# Antibody variants against a DUF6916 domain-containing protein

The target is a DUF6916 domain-containing protein from Burkholderiaceae: MSVLPTHDELVQLLGQVLTIETADEAALPLTQTRLTDAPAGLPMDSSYDCYLAHFELPANVRLPQDTYRFRVPDGRHWLLFVSPTRPLASGAGTLCAVIHRKKSDDQAATGLATPHA

The starting antibody Fv, numbered sequentially along each chain: VH: EVQLLESGGGLVQPGGSLRLSCAASGFTFSSSEDSWVRQAPGKGLEWVSSIISGSGSTYYADSVKGRFTISRDNSKNTLYLQMNSLRAEDTAVYYCARHEYDDGDFGKVKHVWGQGTTVTVSS VL: QAVLTQPASLSASPGASASLTCTLRSGINVGKFYIYWYQQKPGSPPQYLLRYGSESLKQQGSGVPSRFSGSKDASANAGILLISGLQSEDEADYYCMIRQSHGWVFGGGTKLTVL

Structure prediction before any mutation:
Amino acid sequence: MSVLPTHDELVQLLGQVLTIETADEAALPLTQTRLTDAPAGLPMDSSYDCYLAHFELPANVRLPQDTYRFRVPDGRHWLLFVSPTRPLASGAGTLCAVIHRKKSDDQAATGLATPHA
Amino acid sequence: EVQLLESGGGLVQPGGSLRLSCAASGFTFSSSEDSWVRQAPGKGLEWVSSIISGSGSTYYADSVKGRFTISRDNSKNTLYLQMNSLRAEDTAVYYCARHEYDDGDFGKVKHVWGQGTTVTVSS
Amino acid sequence: QAVLTQPASLSASPGASASLTCTLRSGINVGKFYIYWYQQKPGSPPQYLLRYGSESLKQQGSGVPSRFSGSKDASANAGILLISGLQSEDEADYYCMIRQSHGWVFGGGTKLTVL
Repeated sequence: MSVLPTHDELVQLLGQVLTIETADEAALPLTQTRLTDAPAGLPMDSSYDCYLAHFELPANVRLPQDTYRFRVPDGRHWLLFVSPTRPLASGAGTLCAVIHRKKSDDQAATGLATPHA
Repeated sequence: EVQLLESGGGLVQPGGSLRLSCAASGFTFSSSEDSWVRQAPGKGLEWVSSIISGSGSTYYADSVKGRFTISRDNSKNTLYLQMNSLRAEDTAVYYCARHEYDDGDFGKVKHVWGQGTTVTVSS
Repeated sequence: QAVLTQPASLSASPGASASLTCTLRSGINVGKFYIYWYQQKPGSPPQYLLRYGSESLKQQGSGVPSRFSGSKDASANAGILLISGLQSEDEADYYCMIRQSHGWVFGGGTKLTVL
């Protein structure tokens, strides 16, 4: 089961090359990518962590905004929604994911119908 | 190959300022993490600050936050550390270091260090 | 206490092996970090040796001999640098490092003496 990576997991992987795959069960490899930065973001409230993941693409590779599977060489993988951002000075494409993760909870979509106390 | 050369060290009084430079040759700053690491006399390594290429994100050790500012000038291929409100405990050799990500070989990472520049804070 | 703890010194004979440990503070799981290793000889800057996350997440520094290798001891919550076939030029200070979300943290270093 793919869950969102924690901020610490992304920081652990800074500089690591990952494989971007299709999000479906076929998990077809699309391209390699490099995780280049994982800055802290502004959380919704004290029960969430917010952080970014910045990725560099190989020369002449562009991917549209979508959800893709990001695979680590050790077999870990995550489904991340990414958007293209400003290319690097070298011309290399980039992607960014914005991650909001509820502390102590692995379910990213569960807050939509929370009853009031 | 890739070489880093620090400059700008010297003797300064407490409360003074210095700007360190790290000139880089043989690479671009488009895909790297550039860092300052210091070593007090007879002591171990202490990370000071980093700046990430592309994103421009900056990171600082708690001991220097608010006093030091890291920056890059990509047109001069140069990393800077502006040090203000210097204290005796800032006395150290300051190294610049670079985690270089090879654009042509996605799987390679090089860690390059300069020779260091000495900062002495003493009245 | 300190985030990373290294013994201050270690001695070993030429041709033997040295096992240098880098113990993480309780509450920080060694399994979740790359452990970076650096060598520093007197009067010289540090040099990158290798990083170790797991057998599938490891990298040897350029030009670093294969007799330098990394591993982890999960029961001791420690990263390990193994130096086999010790040579006199291996006499140096050795530092470990991890990345945390707010920056780098170095261990205090181990002085390796080859007698």

All structures and binding outcomes here are computed predictions, with no experiment behind them.

## Light Leu57Tyr

Would you expect light Leu57Tyr to help the antibody engage the target? No, it is predicted to hinder engagement severely.

In the starting design, this CDR-L2 leucine rests against target Val72, Pro73 and Asp74. The tyrosine variant cannot be placed reliably, so a poor fit for the larger ring is only a guess. The starting design remains the template, the best design so far, on which each new variant is built and judged.

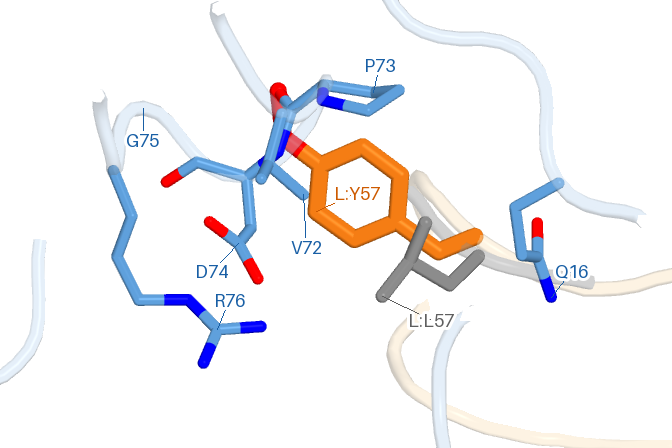
Light Leu57Tyr near target Val72, Pro73 and Asp74, with the old side chain gray, the new one orange and target residues blue. In every panel, a dashed line is a polar contact in that particular model; only those that persist from model to model count as bonds in the text.

## Heavy Gly54Ser

Should heavy Gly54Ser be considered a gain-of-binding variant? Yes, it is predicted to gain binding.

In CDR-H2, glycine only grazes target Leu88, while serine also brushes Thr36. Elsewhere, light Ser56 meets target Asp74, and backbone hydrogen bonding with target Gln12 passes from light Lys32 to light Tyr34 and Arg99. The benefit may come from this wider settling of the interface. Ser54 joins the template.

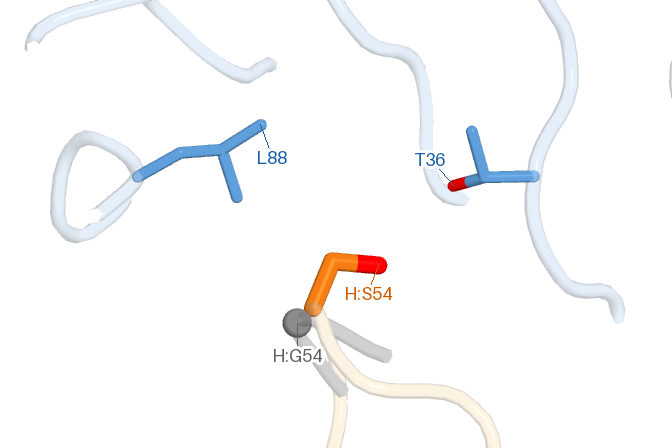
Heavy Gly54Ser with target Thr36 and Leu88.

## Light Leu57Ser

If light Leu57Ser were the only difference from the template, would binding remain the same? No, it is expected to decrease.

Serine gives up leucine's packing against target Val72 and Pro73 and scarcely reaches Asp74, which light Ser56 also loses. New light-chain contacts with target His7, Val11 and Gln16 apparently fail to compensate. Leucine stays.

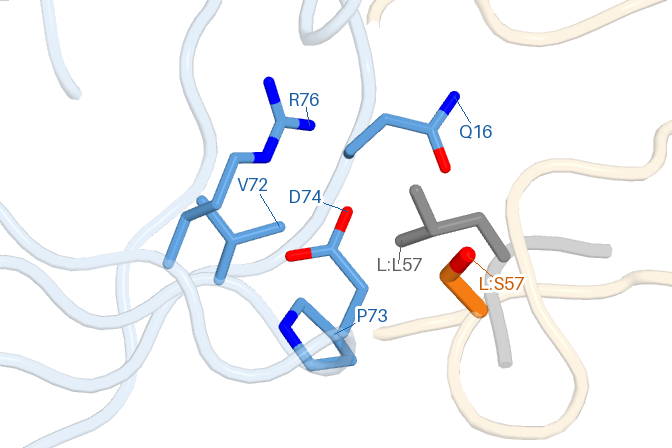
Light Leu57Ser with target Val72, Pro73 and Asp74.

## Heavy Ser54Lys

Is heavy Ser54Lys affinity-enhancing, affinity-reducing or affinity-neutral? It is predicted to be strongly affinity-reducing.

Lysine lies against target Leu88, where serine only skims Thr36 and Leu88. These contacts do not explain so large a loss, though a long, charged side chain may be hard to accommodate beside a nonpolar residue. The template keeps serine.

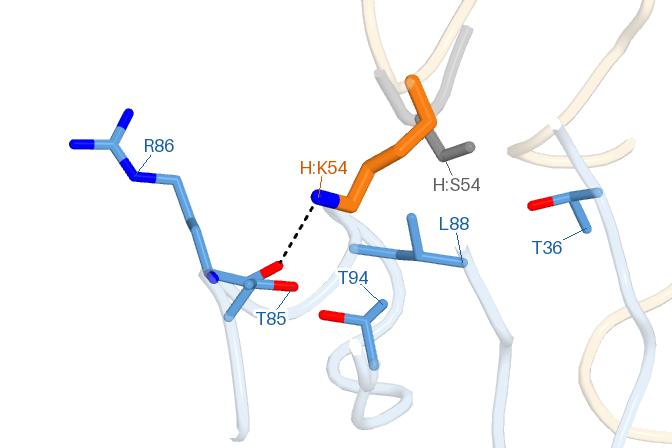
Heavy Ser54Lys with target Thr36, Arg86 and Leu88.

## Heavy Ser57Ile

How would you characterise the effect of heavy Ser57Ile? It is very unfavourable: modelled binding suffers badly.

This CDR-H2 serine hydrogen-bonds to target Asp37. Isoleucine has no hydroxyl and would offer the carboxylate only a branched hydrocarbon. That is a plausible cause, but the variant yields no trustworthy bound structure to check it against. Serine is retained.

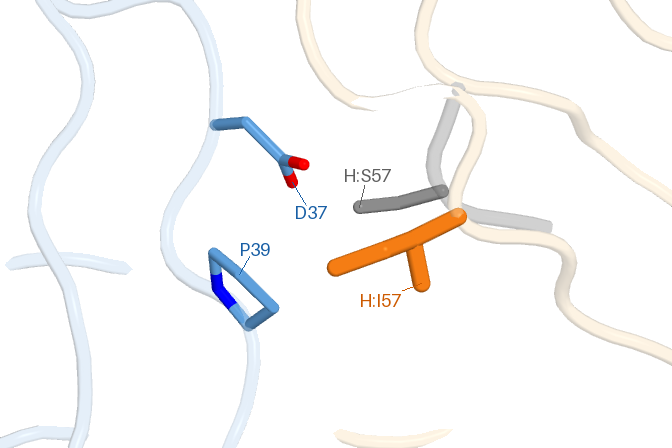
Heavy Ser57Ile laid onto the template's pose, with target Asp37 and Pro39.

## Heavy Tyr59Arg

Suppose you are deciding whether to order heavy Tyr59Arg: does it bind better or worse than the template? Worse; predicted binding drops.

The CDR-H2 tyrosine's hydrogen bond to target Asp37 becomes a salt bridge, and light Ser56 loses contact with target Asp74. Pairing charges means stripping water from them and restraining a flexible arginine, costs that may outweigh the attraction here. Tyrosine stays.

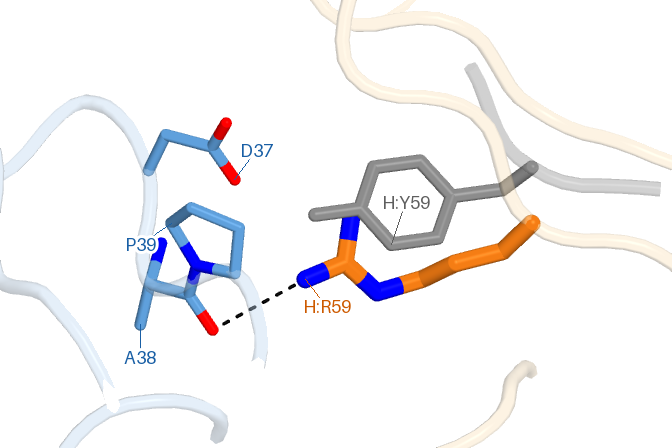
Heavy Tyr59Arg with target Asp37, Ala38 and Pro39.

## Heavy Ser55Thr

Would you expect heavy Ser55Thr to help engagement? Yes, it is predicted to help.

Both residues, in CDR-H2, hydrogen-bond to target Asp37 and nestle against Asp37 and His54, so the contacts alone do not account for the gain. Threonine keeps the hydroxyl and adds a methyl group, which may fill space or steady the loop. Thr55 is carried forward.

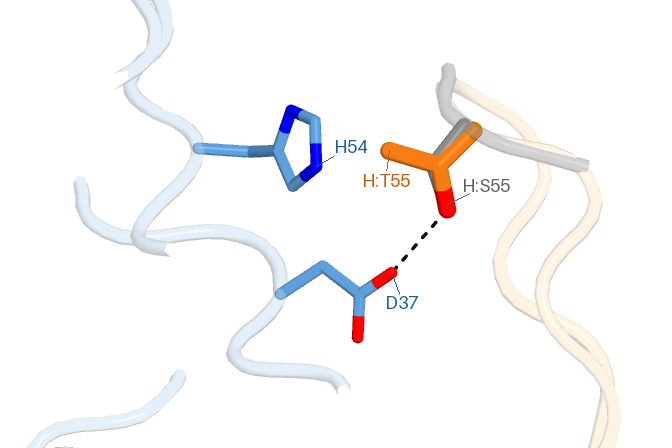
Heavy Ser55Thr with target Asp37 and His54.

## Heavy Tyr101Arg

Does heavy Tyr101Arg count as a gain-of-binding variant? No, it is computed to lose binding.

The CDR-H3 tyrosine lies against target Gly15 and Arg34, and arginine trades this for a salt bridge with target Glu56. Heavy Asp103 loses both its like-charge approach to Glu56 and a hydrogen bond to target Ser90, while light Tyr34 gains packing with target Gln12. The ring's fit seems worth more than the improved charge pairing, and the template is unchanged.

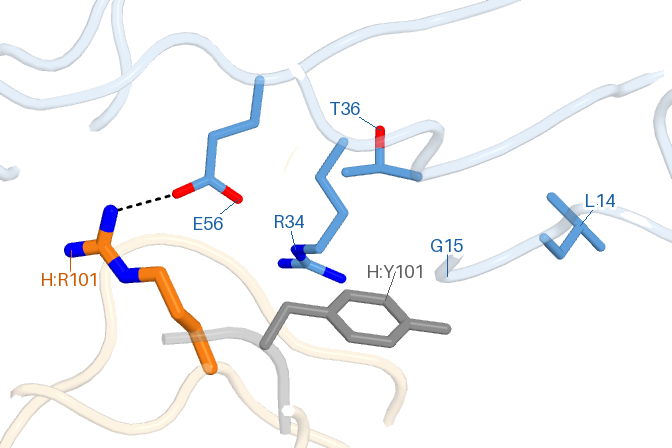
Heavy Tyr101Arg with target Gly15, Arg34 and Glu56.

## Light Tyr34Ile

With light Tyr34Ile as the only change, would binding remain the same? No, it is expected to increase.

This CDR-L1 position keeps its backbone hydrogen bond to target Gln12 but loses tyrosine's hydrogen bond to target Gln16. Light Leu57 now rests against Gln16, suggesting that removing the ring lets neighbouring side chains fit more closely. Ile34 enters the template.

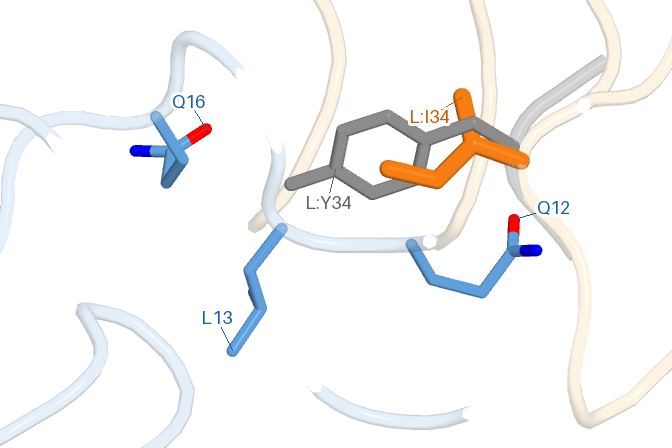
Light Tyr34Ile with target Gln12, Leu13 and Gln16.

## Heavy Asp103Tyr

Does heavy Asp103Tyr enhance affinity, reduce it or leave it alone? It is predicted to be about neutral.

Aspartate in CDR-H3 makes only glancing contact with target Glu56, Ala59 and Ser90. Tyrosine spreads over target Pro58, Ala59, Ser90 and Ala92, yet covering more surface brings no clear benefit. Aspartate stays.

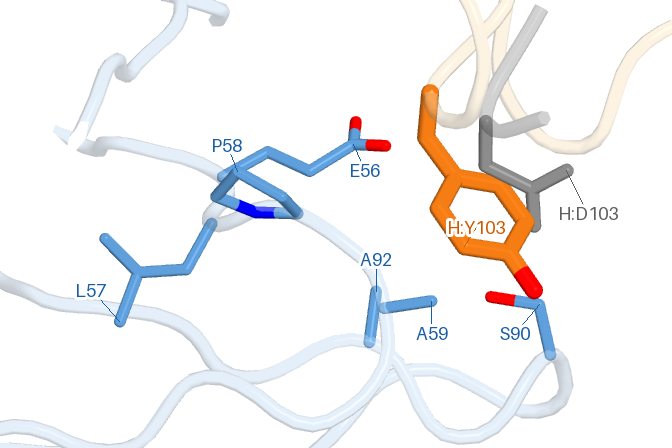
Heavy Asp103Tyr with target Pro58, Ala59, Ser90 and Ala92.

## Heavy Ile52Tyr

What is the effect of heavy Ile52Tyr on binding? It is neutral: modelled binding is essentially unaltered.

Like the CDR-H2 isoleucine, tyrosine sits against target Asp37, and it also reaches Leu14. Heavy Ser54 gains a hydrogen bond to target Thr36, but heavy Tyr59 loses its bond to Asp37. The gains and loss may cancel, and the template keeps isoleucine.

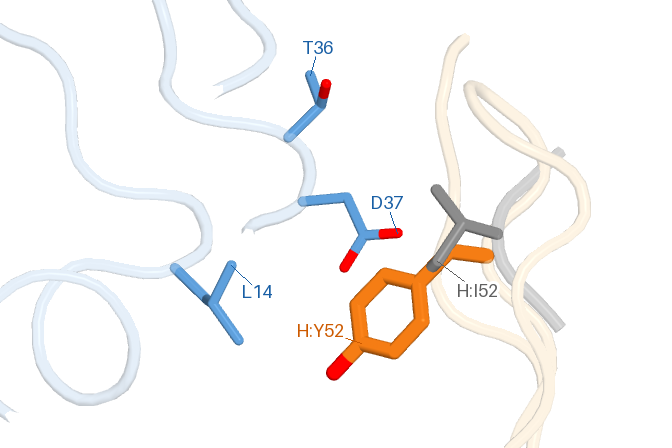
Heavy Ile52Tyr with target Leu14, Thr36 and Asp37.

## Light Leu57Val

If you order light Leu57Val, should you expect better or worse binding than the template's? Much worse; predicted binding drops sharply.

Leucine spans target Gln16, Val72, Pro73 and Asp74, whereas valine retains only Asp74. Valine is also nonpolar, but it is shorter and branches nearer the backbone, so reach and shape appear to matter. The mutation is dropped.

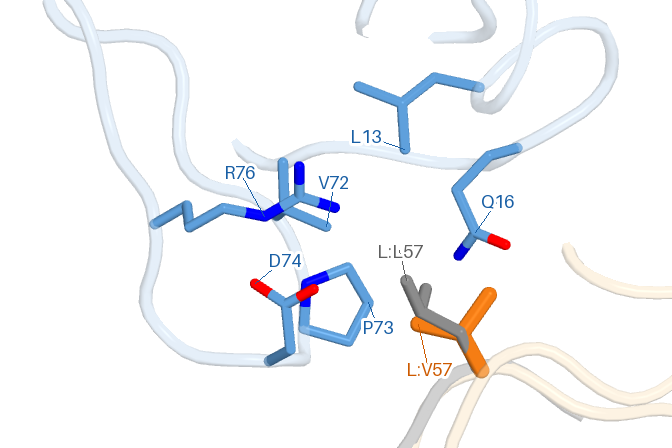
Light Leu57Val with target Gln16, Val72, Pro73 and Asp74.

## Light Ile28His

Would light Ile28His help the antibody engage the target? No, predicted engagement seems unaffected.

Neither side chain at this CDR-L1 position touches the target consistently, which probably explains the indifference. Light His102 picks up contact with target Val11 without evident benefit. Isoleucine remains.

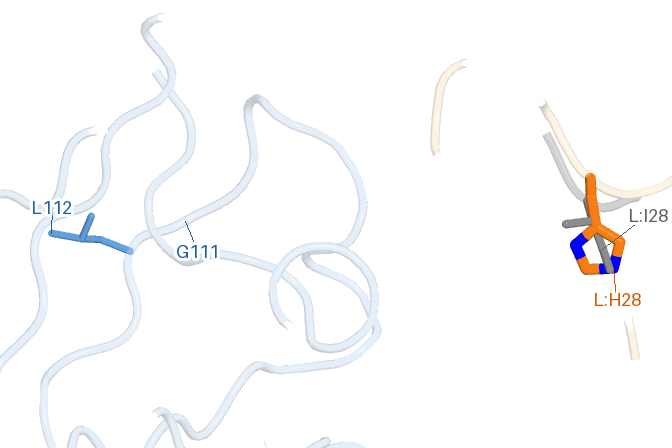
Light Ile28His with target Gly111 and Leu112.

## Heavy Thr55Lys

Is heavy Thr55Lys a gain-of-binding variant? No, it is predicted to lose binding.

Threonine's hydrogen bond to target Asp37 and its close packing disappear. Despite its complementary charge, lysine does not pair with Asp37 and merely brushes target His54, Thr85, Arg86 and Thr94. A short hydroxyl-bearing residue seems better placed to reach the carboxylate, and threonine stays.

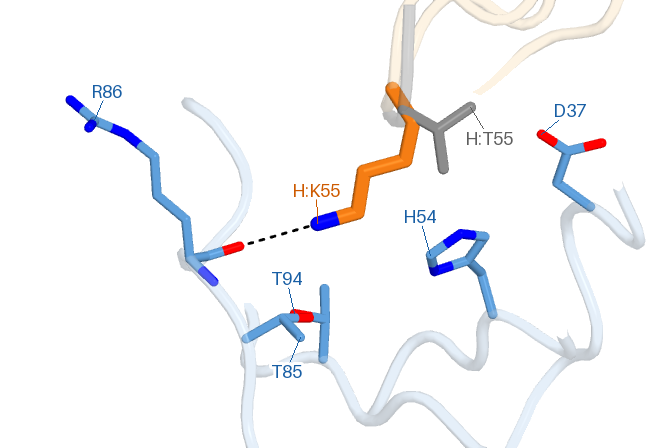
Heavy Thr55Lys with target Asp37, His54 and Arg86.

## Light Arg99Asn

Would binding stay the same if light Arg99Asn were the only mutation? No, it is expected to decrease.

The backbone hydrogen bond between this CDR-L3 position and target Gln12 survives, but packing moves from target Leu14 to Val11. Light His102 also meets target Ala38. Arginine's longer reach to Leu14 may be what is missed, and it remains in the template.

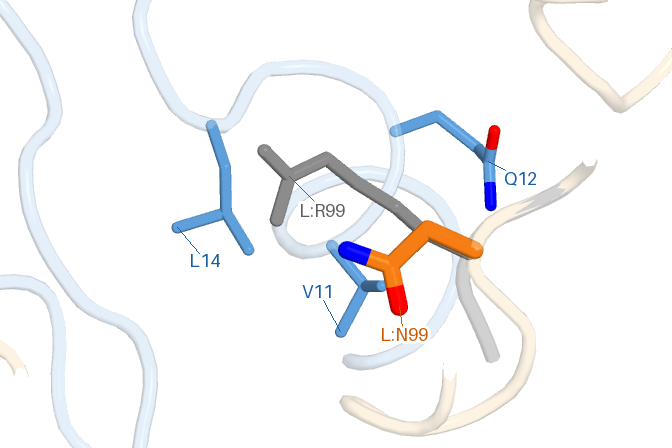
Light Arg99Asn with target Val11, Gln12 and Leu14.

## Light Leu57Lys

Would you categorise light Leu57Lys as affinity-enhancing, affinity-reducing or affinity-neutral? It is computed to be strongly affinity-reducing.

Lysine loses leucine's contacts with target Gln16, Val72, Pro73 and Asp74 and brings a positive charge near target Arg76. The antibody shifts: light Ser101 meets target His7, while heavy Phe106 in CDR-H3 loses its packing against target Gln32, Thr33 and Arg34. Lost packing and repulsion together may unsettle even the heavy chain's hold. Leucine stays.

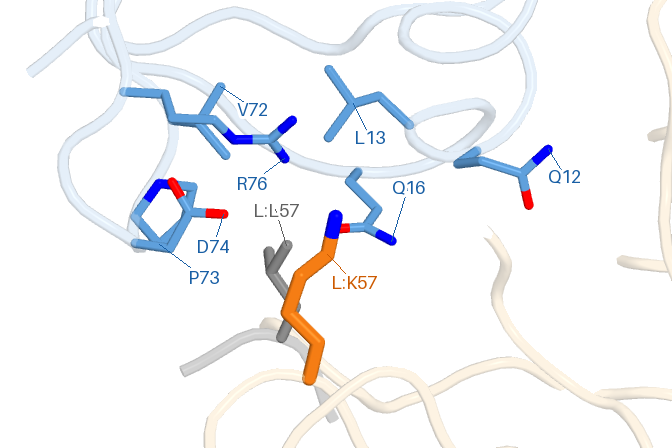
Light Leu57Lys with target Gln16, Val72, Pro73, Asp74 and Arg76.

## The final design

The best design overall carries heavy Gly54Ser, heavy Ser55Thr and light Tyr34Ile. Its interface is modelled with confidence, and it is predicted to bind far better than the start.

Its sequence is: VH: EVQLLESGGGLVQPGGSLRLSCAASGFTFSSSEDSWVRQAPGKGLEWVSSIISSTGSTYYADSVKGRFTISRDNSKNTLYLQMNSLRAEDTAVYYCARHEYDDGDFGKVKHVWGQGTTVTVSS VL: QAVLTQPASLSASPGASASLTCTLRSGINVGKFIIYWYQQKPGSPPQYLLRYGSESLKQQGSGVPSRFSGSKDASANAGILLISGLQSEDEADYYCMIRQSHGWVFGGGTKLTVL

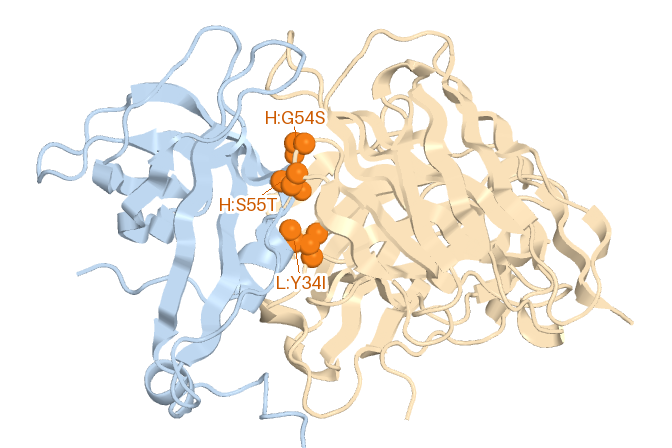
The whole final complex, with the target pale blue, the antibody pale orange and the side chains that differ from the start as orange spheres.

## What this target wants from a binder

Around target Asp37, the predictions favour neutral hydroxyl donors: heavy Thr55, Ser57 and Tyr59, with Ile52 packed alongside. Serine is the preferred residue of those tried at heavy position 54. Heavy Ser31 supplies a further hydrogen bond, to target Glu56.

In CDR-H3, aromatic rings carry the modelled packing. Heavy Tyr101 covers target Gly15 and Arg34, while heavy Phe106, never itself varied, contacts target Val17, Gln32 to Arg34, Leu57 and Pro58.

On the light chain, the predictions favour leucine at position 57, against target Gln16 and Val72 to Asp74, over tyrosine, serine, valine or lysine. Beside target Gln12, they prefer isoleucine to tyrosine at light position 34, and arginine to asparagine at light position 99.

They argue against removing the hydroxyls around target Asp37 and against introducing positive charges at heavy positions 54, 55, 59 and 101 or light position 57, even where a salt bridge forms. Extra aromatic bulk at heavy positions 52 and 103 is tolerated but brings no predicted gain.